Engineer: The target is an antibiotic biosynthesis monooxygenase from Pseudomonadota: MTHLIAIAATARAKANRSEELGAAFMALVAPSRAEPGSIVYELHRSTQDADLWMVYEVWASQEAFDAHLATAHLQAFLGRAPELVEGDIDIQPFVPLTRAP

The starting nanobody is: EVQLVESGGGLVQAGGSLGLSCSASGLNVVISRMGWYRQAPGKQREFVARIRISGSTDYADTVKGRFTISRDNAKNTVYLQMNSLKPEDTAVYYCSSRRFNSDPYWGQGTLVTVSS

Where do they meet?

Analyst: Numbering each chain sequentially, binder N28, V30 and I31 in CDR1 cover a hydrophobic patch formed by target F65, L69, L78 and I91. In CDR2, R52, I53 and S54 hold the target loop at D88 and I89. Framework N73 touches target Q75, and F100 in CDR3 rests on target Q92. All structures, and all judgments of whether binding rises, falls or holds, are computed rather than measured.

Engineer: With that design as the template, what does N28Y+V30P do?

Analyst: The modelled interface deteriorates sharply. Both original residues lie against target L69, and the variant has no reliable placement. A bulky ring or proline's restricted backbone could disturb CDR1.

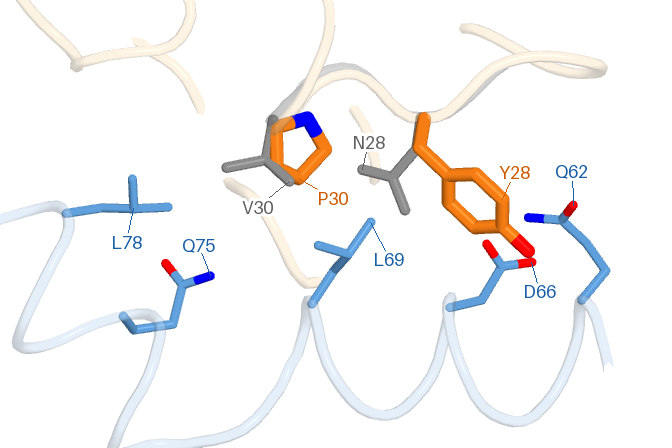
N28Y+V30P overlaid on the template's pose near target L69 and L78, with old side chains gray, new ones orange and target residues blue. Throughout, dashed lines are the polar contacts of just the one model drawn; some don't hold up in repeat predictions, and the text doesn't count them.

Engineer: What about I31V+S54Q+S56V?

Analyst: It is far less likely to bind, by the model, and its position is uncertain. Valine shortens I31's reach into the hydrophobic patch, while glutamine may be too long where S54 hydrogen-bonds to target D88.

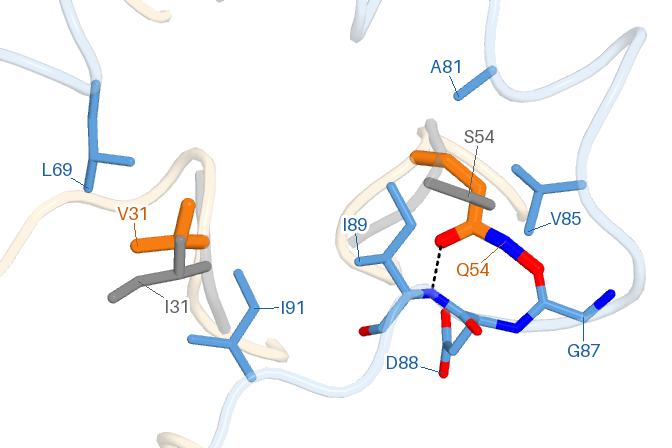
S54Q and I31V with target L69, D88 and I91.

Engineer: And R52N+I53V+S54F?

Analyst: This is predicted to be severely damaging. It replaces all three residues holding target D88, and no dependable pose remains to show which loss matters.

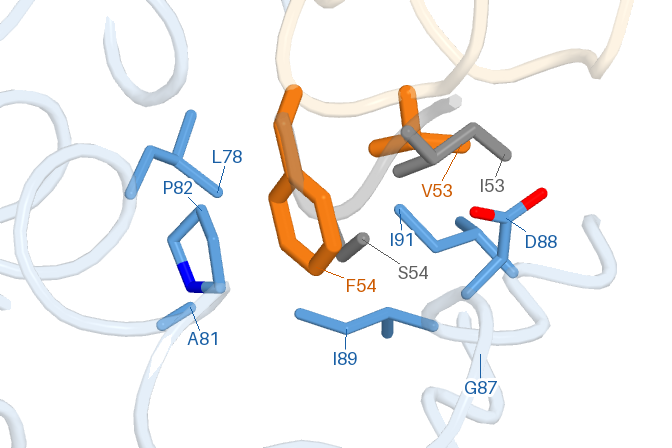
S54F and I53V beside target D88 and I89.

Engineer: How does I53N+R99W+F100S fare?

Analyst: It is predicted to be tolerated, without displacing the template. N53 hydrogen-bonds to the backbone of target I89, and W99 lies against target I91 and P93. These gains may offset reduced packing at binder position 100 and the hydrogen bonds to target D88 lost from positions 53 and 54.

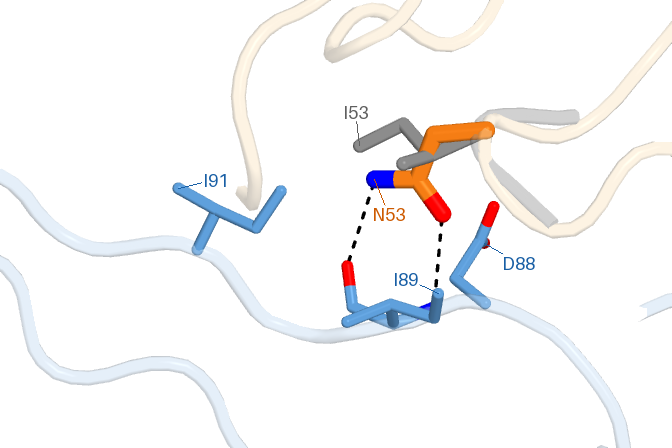
I53N with target D88, I89 and I91.

Engineer: What happens with V30I+I53A+R99F?

Analyst: It is computed to be strongly unfavorable, with no trustworthy bound structure. Alanine removes most of the side chain that meets target I89, though the other mutations could contribute.

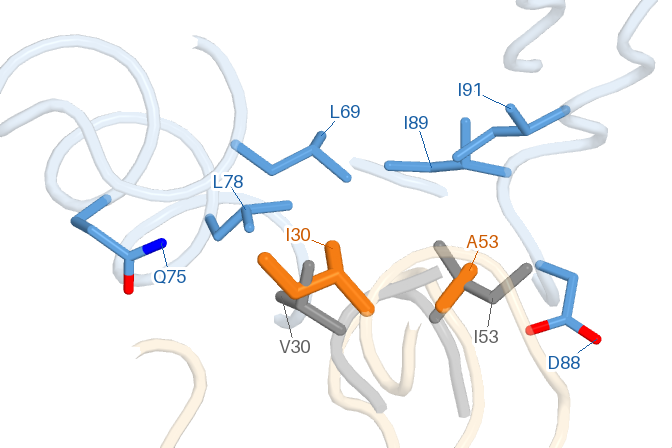
I53A and V30I near target L69, L78 and I89.

Engineer: And S56N+R99L+F100L?

Analyst: Predicted binding is about unchanged, so the template stays. N56 reaches target P82 and hydrogen-bonds to the G87 backbone, while L99 finds no stable partner. L100 still touches target Q92, suggesting that contact needs no aromatic ring.

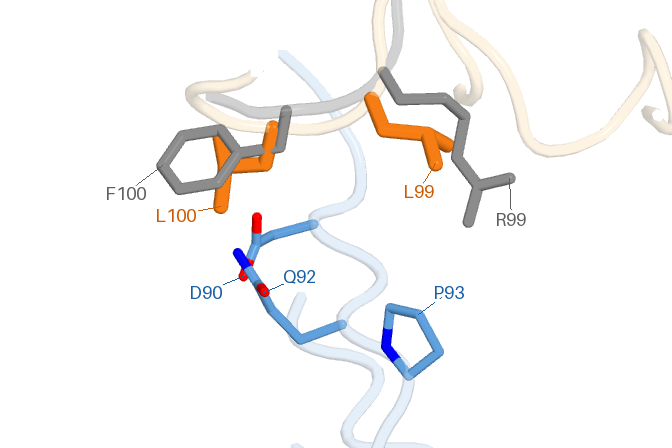
F100L and R99L near target Q92 and P93.

Engineer: What does G55N+F100Y do?

Analyst: The modelled interface improves, and this becomes the template. Where glycine only grazes target P82, N55 fits against L78 and P82 and hydrogen-bonds to the L78 backbone. Y100 keeps the contact with target Q92, and S54 gains one with target V85. The added amide is a plausible cause, but neither mutation is isolated.

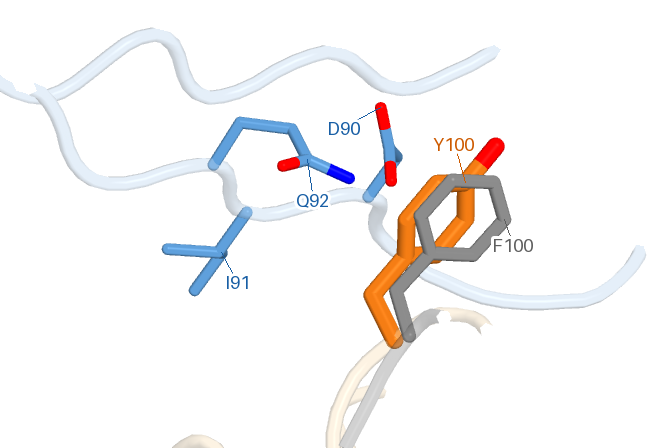
F100Y with target D90, I91 and Q92.

Engineer: How about N28S+V30F+I53R?

Analyst: It is predicted to diminish binding. R53 forms a salt bridge with target D88 and F30 covers more of the hydrophobic patch, but S28 and I31 lose their packing against target L69. That loss may outweigh the additions.

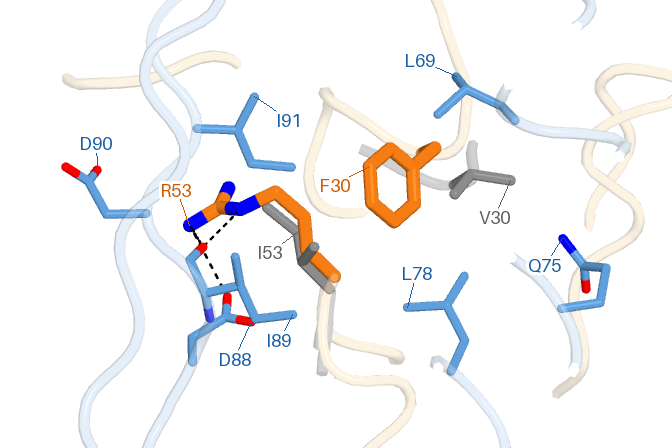
I53R and V30F among target L69, L78, D88 and I91.

Engineer: And M34N+S56G+N101D?

Analyst: This is computed to be favorable and becomes the template. Unlike the asparagine it replaces, D101 hydrogen-bonds to target Q92, despite the nearby negative charge of target D90. Binder R33 gains a hydrogen bond to the backbone of target I89. N34 has no lasting target contact and G56 only brushes target P82, so any contribution from them is probably indirect.

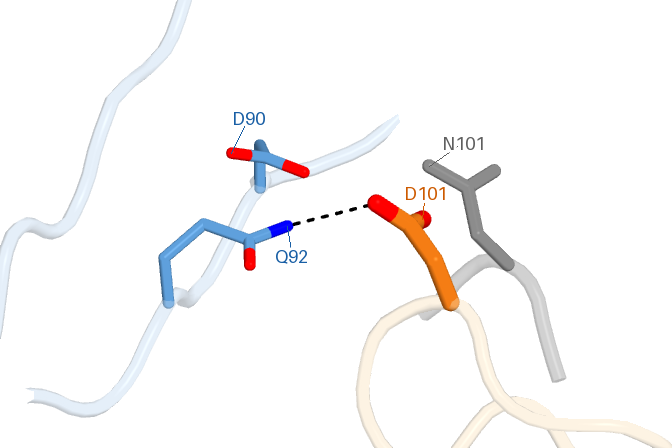
N101D beside target D90 and Q92.

Engineer: What follows from V29I+N55G+G56S?

Analyst: The modelled interface holds roughly level, and the template stays. Glycine gives up N55's hold on target L78 and P82, while S54 trades a hydrogen bond to target D88 for packing. I29 has no steady partner on the target. N55 thus seems dispensable in this combination.

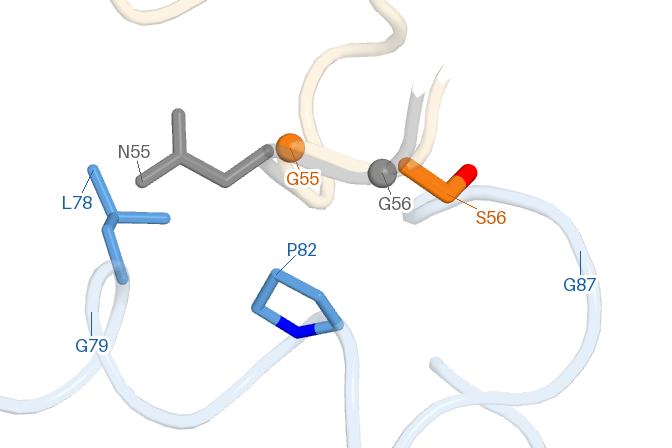
N55G and G56S near target L78, P82 and G87.

Engineer: What about I53H+D101T?

Analyst: By the model, it is much less likely to bind, and no clear pose emerges. Histidine may fit poorly against target I89, and threonine may not preserve the hydrogen bond to target Q92.

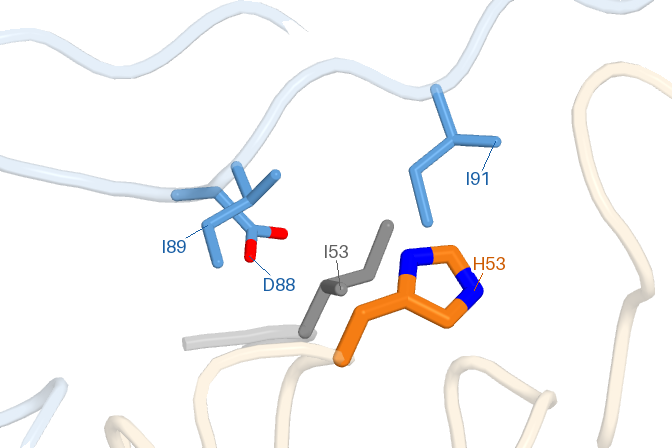
I53H with target D88, I89 and I91.

Engineer: And S54K+Y100F?

Analyst: This is predicted to diminish binding greatly, leaving the complex unresolved. The template's S54 nestles among target V85, G87, D88 and I89, where lysine probably lacks room. Y100 by now lies on target I91 and P93, but phenylalanine serves in the starting design, making lysine the likelier culprit.

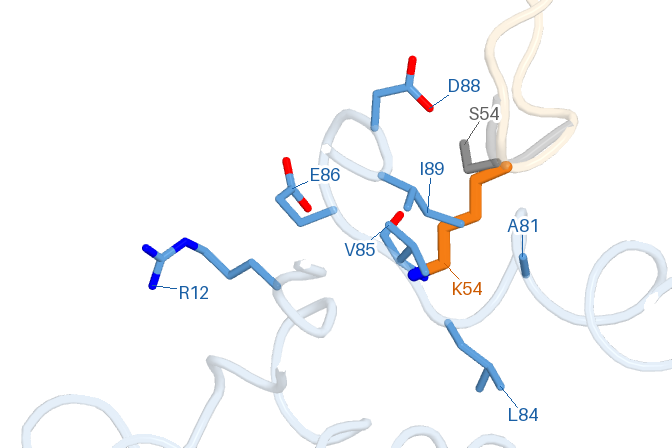
S54K overlaid on the template's pose near target V85, D88 and I89.

Engineer: How does I53L+N55G come out?

Analyst: The modelled interface deteriorates badly. Leucine shifts the packing from target I89 to I91, glycine drops the bond to target L78, and CDR1 loses contacts with target F65 and L69. New CDR3 bonds to target Q62 and D66 do not compensate. Since N55G is tolerated in another combination, leucine's different branching may be responsible.

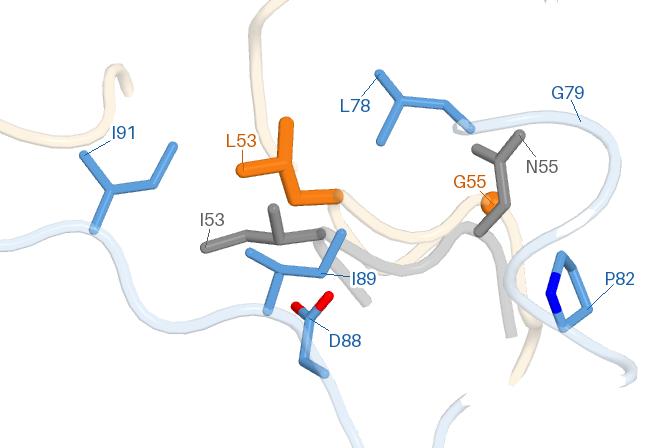
I53L and N55G with target L78, P82, I89 and I91.

Engineer: What does N55F+Y100I do?

Analyst: It is computed to be highly unfavorable, and the binder cannot be placed reliably. Phenylalanine lacks the amide suited to the backbone of target L78, while isoleucine removes the ring lying on target I91 and P93. Either could matter.

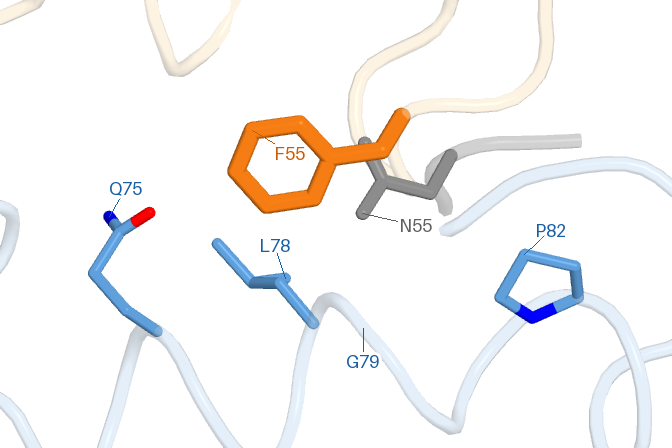
N55F near target L78, G79 and P82.

Engineer: And N28M+R52N?

Analyst: That is predicted to be damaging. N52 loses arginine's hydrogen bond to the backbone of target G87. M28 leaves target L69, and its CDR1 neighbors shed hydrophobic contacts too, which a new salt bridge from R99 to target D66 apparently cannot offset.

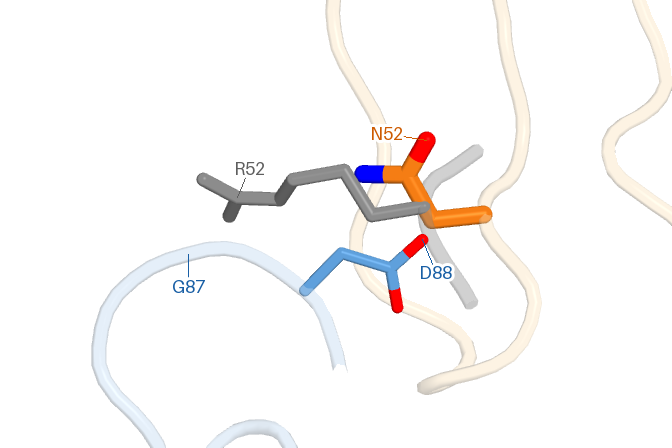
R52N beside target G87 and D88.

Engineer: What about V29I+R99P?

Analyst: It is predicted to boost binding greatly and becomes the template. Neither position steadily touches the target before or after, and S54's added packing on target D88 hardly explains so large a gain. Proline may stiffen CDR3 in a useful shape. V29I also appears in a neutral variant, which points toward R99P without isolating it.

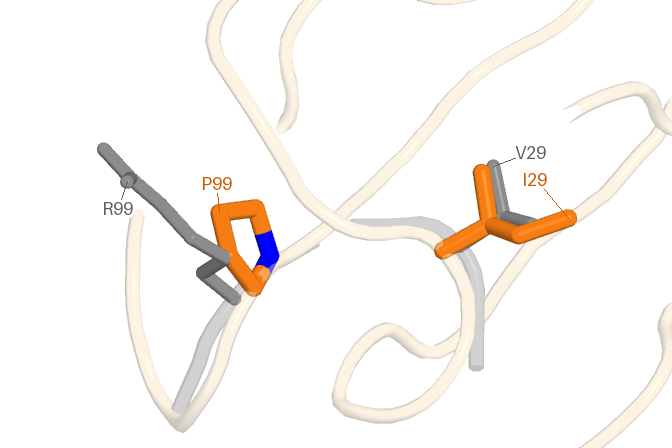
R99P and V29I, with no target residue close enough to be drawn.

Engineer: Which design is best overall?

Analyst: The one carrying V29I+M34N+G55N+S56G+R99P+F100Y+N101D, which has a confidently modelled interface and is predicted to be far more likely to bind than the start: EVQLVESGGGLVQAGGSLGLSCSASGLNIVISRNGWYRQAPGKQREFVARIRISNGTDYADTVKGRFTISRDNAKNTVYLQMNSLKPEDTAVYYCSSRPYDSDPYWGQGTLVTVSS

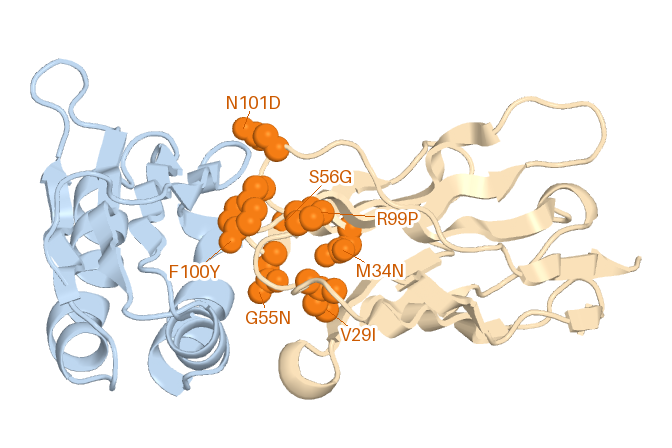
The final complex, with the target pale blue, the binder pale orange and side chains that differ from the start as orange spheres.

Engineer: So what does this target want from a binder?

Analyst: The predictions favor modestly sized side chains over target F65, L69 and I91, supplied by N28 and hydrophobic V30 and I31. For the target loop around acidic D88, they favor positive R33 and R52, isoleucine at binder position 53, and a small hydrogen-bonding serine at 54. Around these, N55 bonds to the backbone of target L78, N73 to target Q75 and D101 to target Q92, while aromatic Y100 covers target I91 and P93. I29 and P99 are favored together, perhaps for loop shape.

The predictions argue against enlarging S54, replacing N28 or V30, and most substitutions of I53, where only asparagine appears in a tolerated variant. These lessons are inferred from combined mutations, but new salt bridges do not rescue variants that loosen CDR1's hold on the hydrophobic patch.